The target is the aldehyde-activating protein from Pseudomonadota.

Target sequence: MTTQTYHGSCHCGQVRYEVDLDPAKLSGGKCNCSICRKTRNWSTSVQPGAFRLLSGEGAVTDYQFGTMSMHWPFCSRCGVRSYGHGDIPEMGGAFYSVQLACLDDIDDALLAAAPVTTCDGKGNDWMHPASPDQQKFL

Starting minibinder sequence: GDDDDDDDDDDDDREEYRRRLREIIRLMREYYIRQLRRERGDVDEDEEEEIEALVENILMQALINMYAFLDVDDIDEAIENFRRYMQ

In silico complex, binder last:
Amino acid sequence: MTTQTYHGSCHCGQVRYEVDLDPAKLSGGKCNCSICRKTRNWSTSVQPGAFRLLSGEGAVTDYQFGTMSMHWPFCSRCGVRSYGHGDIPEMGGAFYSVQLACLDDIDDALLAAAPVTTCDGKGNDWMHPASPDQQKFL
Amino acid sequence: GDDDDDDDDDDDDREEYRRRLREIIRLMREYYIRQLRRERGDVDEDEEEEIEALVENILMQALINMYAFLDVDDIDEAIENFRRYMQ
């Protein structure tokens, strides 16, 4: 399978990055937990070697909460959270997460075809999808 | 002497947290492998590898948010919720 390089950004352009994704295996995650619901999270994750921040390192405010183990930088000018990162040793260590809606050069047809999984994080029930009614607005 | 060192040894709490996190990851992996095999019926060796790779992607997508929210007490609840689905 062949990866391709896509380019993501915030809205104002200060934060820009590259990410390598295999379009044949693209999938996106959503969740009804409080941060995902408020940010409209729709994301996929990659190993660090597949992510390269091009600009904006000094133009973000890093939001952390709870265990303080994840980083959710948002653009300090426009507020868009276009990527995040963290470290889960039990799953191989460091990773990056990119918002699929922030990828500037990915075809709409590919995004439309990508499977979506949902999680009921609000219920602390992470194996269970969000309810059908909740899925209408995630 | 200081109770804050005895009471909440950070290394012990973090090790217990990590142990419980490994437990829920193991349970989630077993569950998703079983579900995907059931859906596909008889599978060959290439299909088994595909199932395992897909399961790892599903786990990672779930764990990114779970890891941010859960402390030791919340992990026990998450395991109990999951065990209801295993039955």

Every structure and every effect on binding described here was predicted by computation, and none was measured.

## Step 1: Position 69

We began with glutamine in place of Phe69, on the binder's second helix, and predicted binding stayed about the same. The phenylalanine had rested against the target's Cys33, Ile35, Phe65 and Trp126, while glutamine kept only Cys33 and Phe65. The binder's Tyr32 also lost a hydrogen bond to the backbone of target Met127. Apparently the aromatic ring was dispensable, but we kept the starting design as the parent sequence.

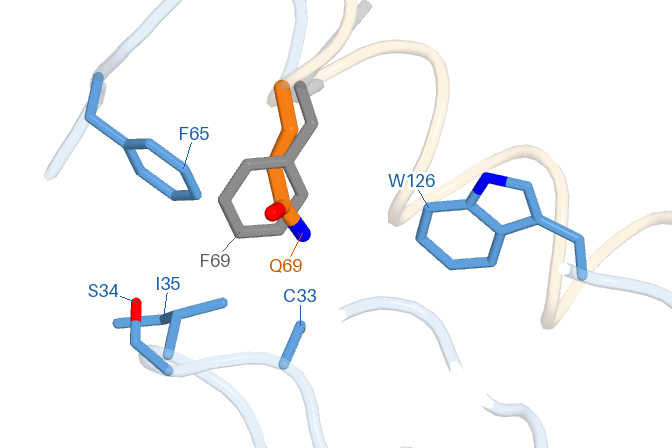
Glutamine (orange) in place of the binder's Phe69 (gray), with target residues in blue, including Cys33, Ile35, Phe65 and Trp126. Each close-up shows one of several predicted models, with close polar atoms joined by dashes; a bond that most other predictions lack is treated as absent in the text.

## Step 2: Position 65

Leucine in place of Asn65, also on the second helix, was predicted to strengthen binding. Asparagine had touched the target's Cys33 and Trp126, and leucine added Cys31 and Cys36. Sulfur atoms and an indole ring make fairly nonpolar surroundings, which probably suited leucine better than a short amide with no hydrogen bond to the target. This design became the parent sequence.

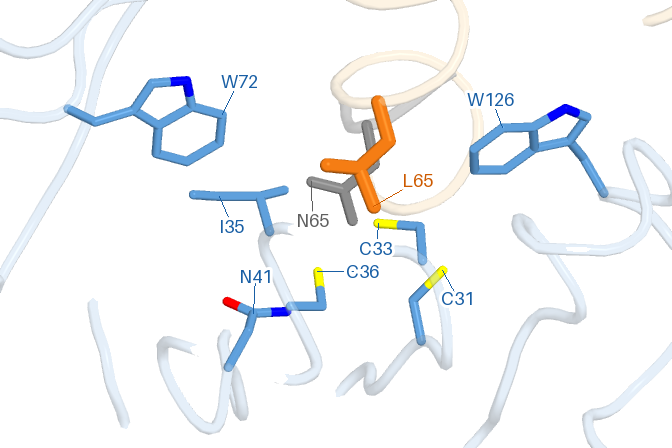
Leucine in place of Asn65, among the target's Cys31, Cys33, Cys36 and Trp126.

## Step 3: Position 61

One helical turn earlier, phenylalanine in place of Gln61 brought a predicted gain. Glutamine had met only the target's Gly29. The ring extended along that strand to Lys30 and Cys31 and reached Cys119 as well, while the binder's Tyr85 picked up a hydrogen bond to target Asp125. Glycine leaves the face of a strand exposed, and a flat ring was plausibly a good cover for it. We carried Phe61 forward.

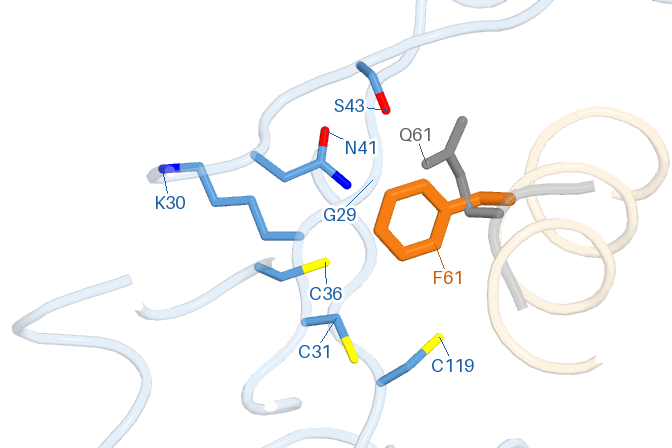
Phenylalanine in place of Gln61, beside the target's Gly29, Lys30, Cys31 and Cys119.

## Step 4: Position 74

With serine in place of Asp74, on the third helix, expected affinity hardly moved. Both residues made a hydrogen bond to the target's Asn124 through their own backbone, which may be why the side chain mattered little. The parent sequence stood.

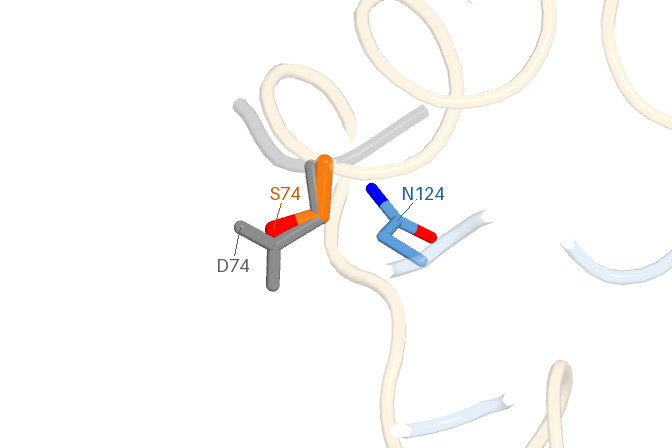
Serine in place of Asp74, next to the target's Asn124.

## Step 5: Position 59

Tyrosine in place of Leu59, on the second helix, came out far behind in the prediction. Leucine had leaned on the target's Met91, whereas tyrosine found no lasting partner. Elsewhere, binder Ile25 lost Met91, Ile64 lost target Trp72, and Tyr32 lost its hydrogen bond to target Met127. Such scattered losses suggested that the bulky ring had disturbed how the helices sat. We dropped the change.

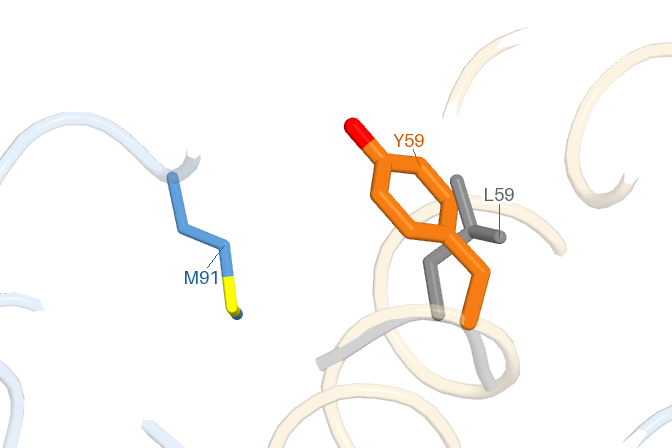
Tyrosine in place of Leu59, with the target's Met91.

## Step 6: Positions 24, 63 and 69

Next came leucine in place of Ile24, isoleucine in place of Leu63 and glutamine in place of Phe69, a combination predicted to bind better. Position 24, on the first helix, had no stable target contact with either residue. On the second helix, Ile63 kept the target's Met91 and added Ile88, while Gln69 held only target Phe65.

Better nonpolar packing at 63 was a reasonable guess, since Gln69 alone had made little difference earlier. But neither of the other changes was tested separately, so the credit belonged to the set, and all three entered the parent sequence.

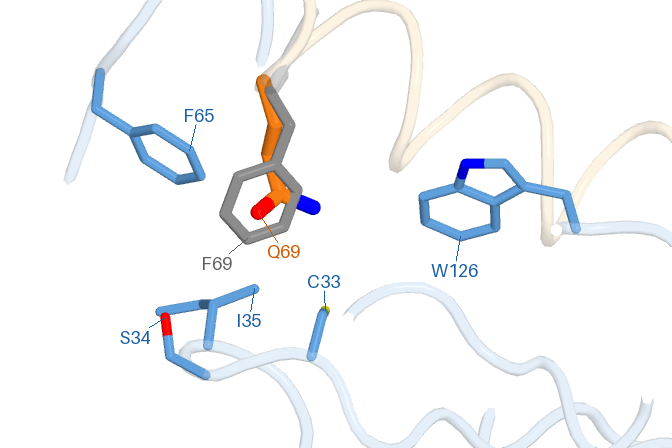
Glutamine in place of Phe69, shown with the target's Cys33, Ile35, Phe65 and Trp126.

## Step 7: Position 82

Leucine in place of Phe82, on the third helix, left the prediction essentially level. Either side chain lay against the target's Met127, so a smaller hydrophobic group seemed enough to serve that methionine. Phe82 stayed.

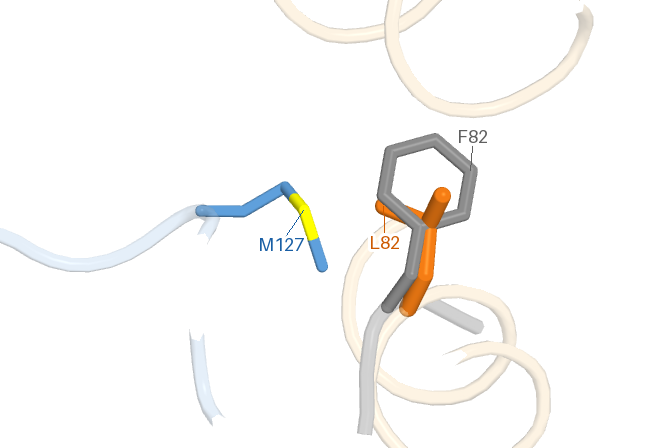
Leucine in place of Phe82, beside the target's Met127.

## Step 8: Positions 77 and 84

Proline in place of Glu77, together with lysine in place of Arg84, was expected to reduce affinity. Both sites were on the third helix. Glutamate had rested on the target's Asn124, which proline only grazed, and neither residue at 84 engaged the target consistently. Proline lacks the backbone NH that a helix uses for hydrogen bonding, making it the likelier cause, though this pair alone could not show that. Neither change was kept.

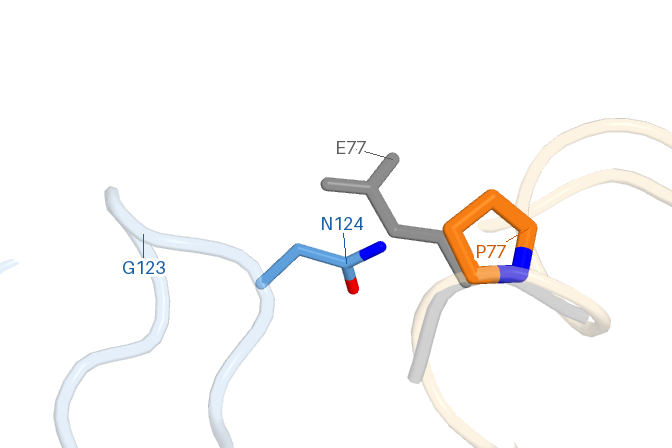
Proline in place of Glu77, near the target's Gly123 and Asn124.

## Step 9: Position 61

Leucine in place of Phe61 produced a large predicted loss. Where the ring had spanned the target's Gly29, Lys30, Cys31 and Cys119, leucine met only Gly28 and Gly29. Glutamine had also fallen short here, so the site seemed to need the reach and flat face of the ring, beyond simple hydrophobicity. The parent sequence kept its phenylalanine.

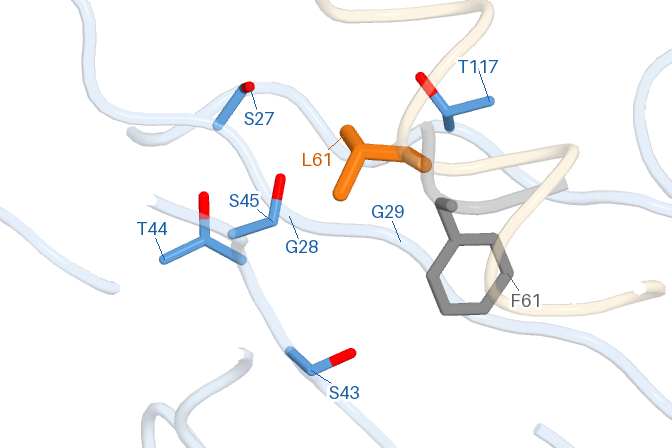
Leucine in place of Phe61, with target residues including Gly28, Gly29, Ser43 and Thr117.

## Step 10: Position 31

On the first helix, phenylalanine in place of Tyr31 made no appreciable difference to predicted binding. The ring stayed against the target's Met127 with or without its hydroxyl, which therefore appeared to contribute little. We left the tyrosine in.

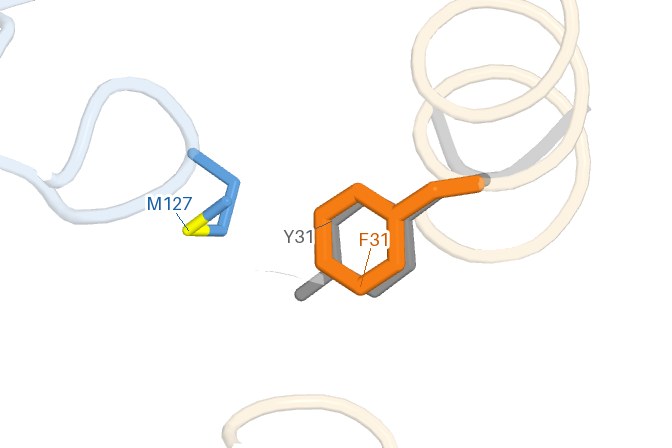
Phenylalanine in place of Tyr31, against the target's Met127.

## Step 11: Positions 77 and 84

Arginine in place of Glu77, paired with lysine in place of Arg84, came out about even in the prediction. Arg77 only brushed the target's Asn124, and Lys84 again made no lasting contact. Elsewhere, binder Tyr31 gained a hydrogen bond to the target's backbone and Asn81 lost one.

We kept the parent sequence, but the comparison with step 8 was useful. Both designs had Lys84 and both loosened the contact with Asn124, so the earlier loss pointed to proline itself.

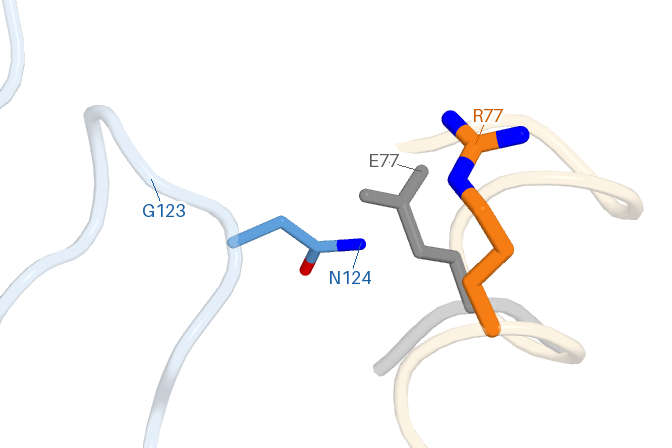
Arginine in place of Glu77, near the target's Gly123 and Asn124.

## Step 12: Position 85

Leucine in place of Tyr85, late in the third helix, was predicted to bind about as well as the parent sequence. Tyrosine had touched the target's Met127 and His128, and leucine retained only Met127. Farther off, binder Asn57 gained a hydrogen bond to the backbone of target Lys25. The histidine contact seemed expendable, though the change was not adopted.

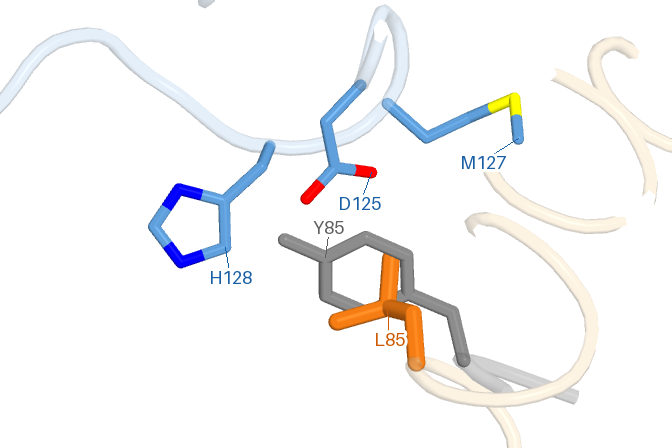
Leucine in place of Tyr85, with the target's Asp125, Met127 and His128.

## Step 13: Position 77

Threonine in place of Glu77 gave neither a predicted gain nor a loss. Like arginine, it scarcely reached the target's Asn124, further evidence that the glutamate's contact there was worth little. The parent sequence was unchanged.

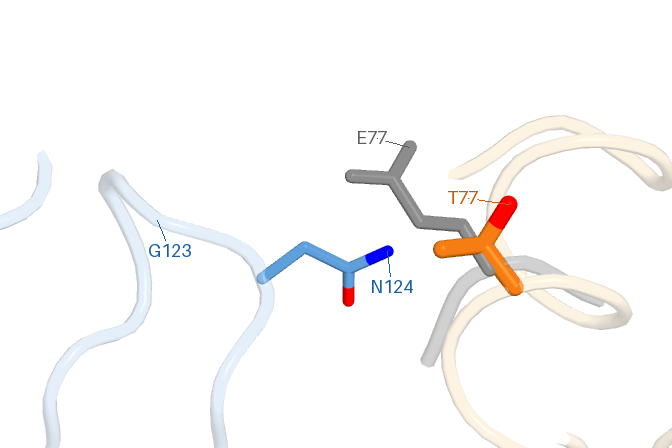
Threonine in place of Glu77, near the target's Gly123 and Asn124.

## Step 14: Positions 62 and 81

Lysine in place of Ala62 and glutamine in place of Asn81 were together expected to enhance affinity. On the second helix, alanine had hardly reached the target's Cys119 and Trp126. Lysine lay against both and made a hydrogen bond to the backbone of Trp126. On the third helix, Asn81 had bonded to the backbone of target Asn124, while the longer glutamine bonded to Asp125 and rested against Asp125 and Met127.

Binder Phe61 also exchanged target Cys119 for Thr117. Both new side chains offered a longer carbon stem with a polar tip, which plausibly suited a loop presenting bulky side chains and hydrogen-bonding groups. Their contributions could not be separated, and the pair joined the parent sequence.

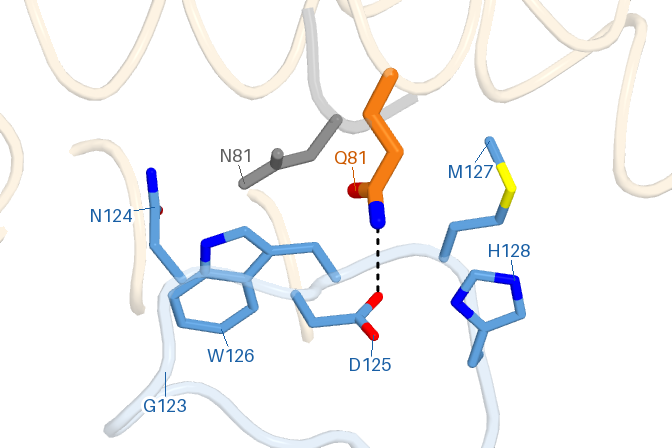
Glutamine in place of Asn81, along the target loop containing Asn124, Asp125, Trp126 and Met127.

## Step 15: Positions 25 and 66

With phenylalanine in place of Ile25 and lysine in place of Met66, the design was predicted to bind far worse. On the first helix, Phe25 kept the isoleucine's partners, target Glu90 and Met91. On the second, Lys66 still touched target Trp126, and it added Gly121 and a hydrogen bond to Asn124.

Their neighbors, however, lost ground: binder Lys62 gave up its hydrogen bond to Trp126, and Leu65 no longer touched that tryptophan. A charge beside the indole or crowding from the new ring could have been responsible. We discarded both changes.

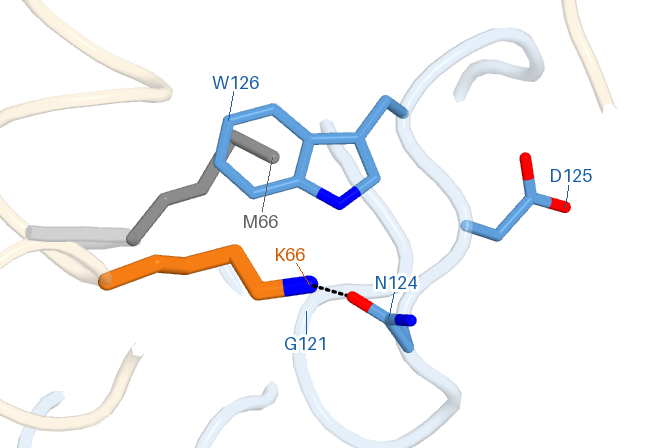
Lysine in place of Met66, with the target's Gly121, Asn124, Asp125 and Trp126.

## Step 16: Positions 22 and 70

Threonine in place of Arg22 and methionine in place of Leu70 left expected affinity much as it was. The short threonine, on the first helix, largely withdrew from the target's Glu90. Methionine, in the loop after the second helix, preserved the leucine's nonpolar contact with target Trp126. Both seemed tolerated, at least together, and neither was carried forward.

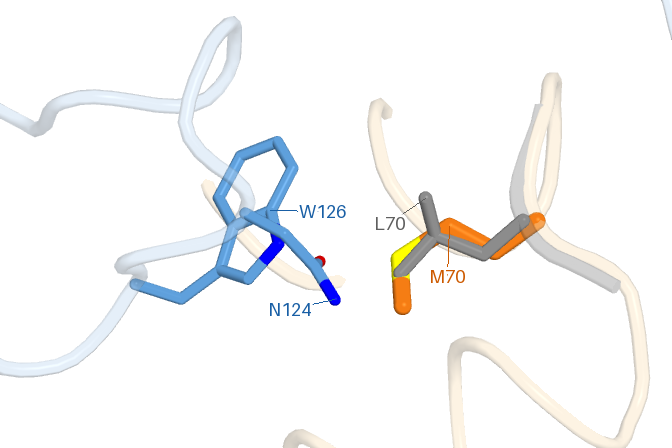
Methionine in place of Leu70, with the target's Asn124 and Trp126.

## Step 17: Position 74

Glutamate in place of Asp74 was neutral in the prediction. The hydrogen bond from the binder's backbone to target Asn124 persisted, as it had with serine, so neither length nor charge appeared important here. We retained Asp74.

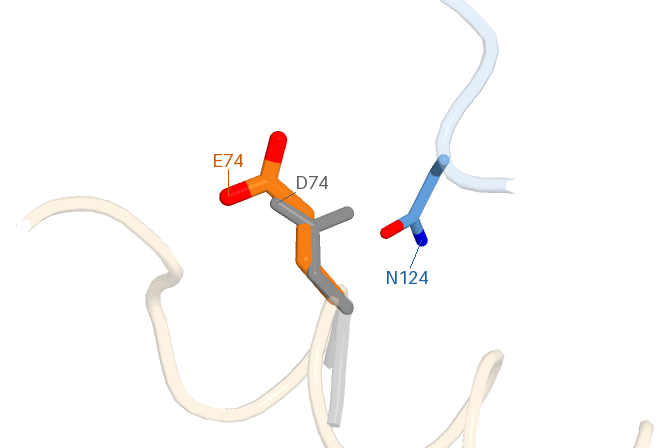
Glutamate in place of Asp74, next to the target's Asn124.

## Step 18: Positions 65 and 66

Arginine in place of Leu65, with valine in place of Met66, roughly matched the parent sequence in predicted binding. Arginine gave up the target's Cys31 but kept Cys36 and Trp126, and formed hydrogen bonds to Asn41 and Ser43. Valine stayed against Trp126.

Position 65 could thus accommodate a polar residue, perhaps because arginine has a stem long enough to pack while its tip finds partners that asparagine had not reached. The two changes might also have offset each other. We kept neither.

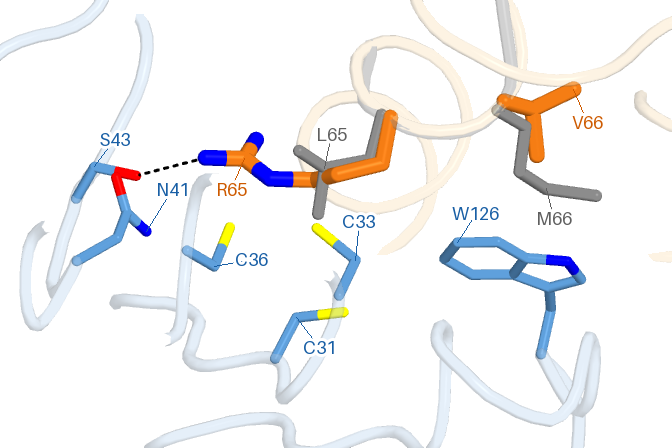
Arginine in place of Leu65 and valine in place of Met66, with target residues including Cys36, Asn41, Ser43 and Trp126.

## Step 19: Position 77

Valine in place of Glu77 had no clear effect on predicted affinity. In this parent sequence the glutamate made a hydrogen bond to the target's Asn124. Valine only skimmed that residue, and the backbone bond from binder Asp74 disappeared too. Those bonds seemed to carry little weight, and the parent sequence remained.

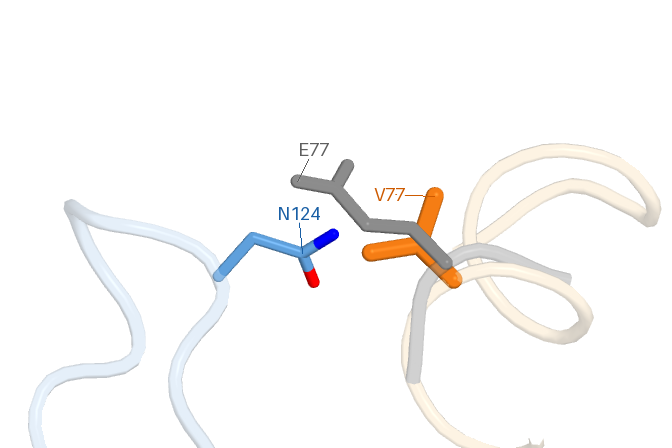
Valine in place of Glu77, near the target's Asn124.

## The resulting design

The best design came from step 14. It carried Leu24, Phe61, Lys62, Ile63, Leu65, Gln69 and Gln81, and was predicted to bind far better than the starting design, with a confidently modelled interface.

Final sequence: GDDDDDDDDDDDDREEYRRRLRELIRLMREYYIRQLRRERGDVDEDEEEEIEALVENILMFKIILMYAQLDVDDIDEAIEQFRRYMQ

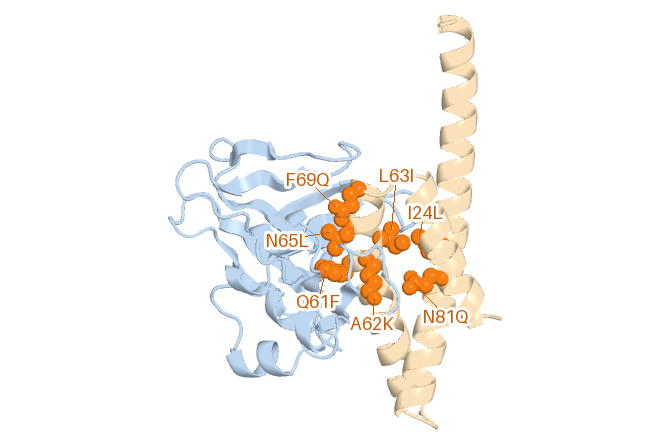
The final complex, with the target in pale blue, the binder in pale orange and the side chains that differ from the start as orange spheres.

## What the predictions favor

The binder's second helix carried most of the modelled interface. The clearest preferences were phenylalanine at 61, over the target's Gly29 to Cys31, and a side chain able to pack at 65, against target Cys36 and Trp126. Leucine served there, as did arginine when paired with Val66. Binder Met60, Ile63 and Ile64 supplied nonpolar cover for the target's Trp72, Ile88, Met91 and Phe95, while the backbone of Tyr67 and Ala68 bonded to target Thr67.

Along the target's loop from Asp125 to Met127, the predictions favored long side chains with polar tips at 62 and 81, tested only as a pair. Hydrophobic residues at 31, 66, 70, 82 and 85 lined Trp126 and Met127, with some freedom of shape. On the first helix, Arg18 formed a salt bridge with target Glu90, though that position was never varied.

The changes to avoid were leucine at 61, tyrosine at 59, probably proline at 77, and the combination of Phe25 with Lys66. Other substitutions at 74 and 77, facing the target's Asn124, offered no predicted gain.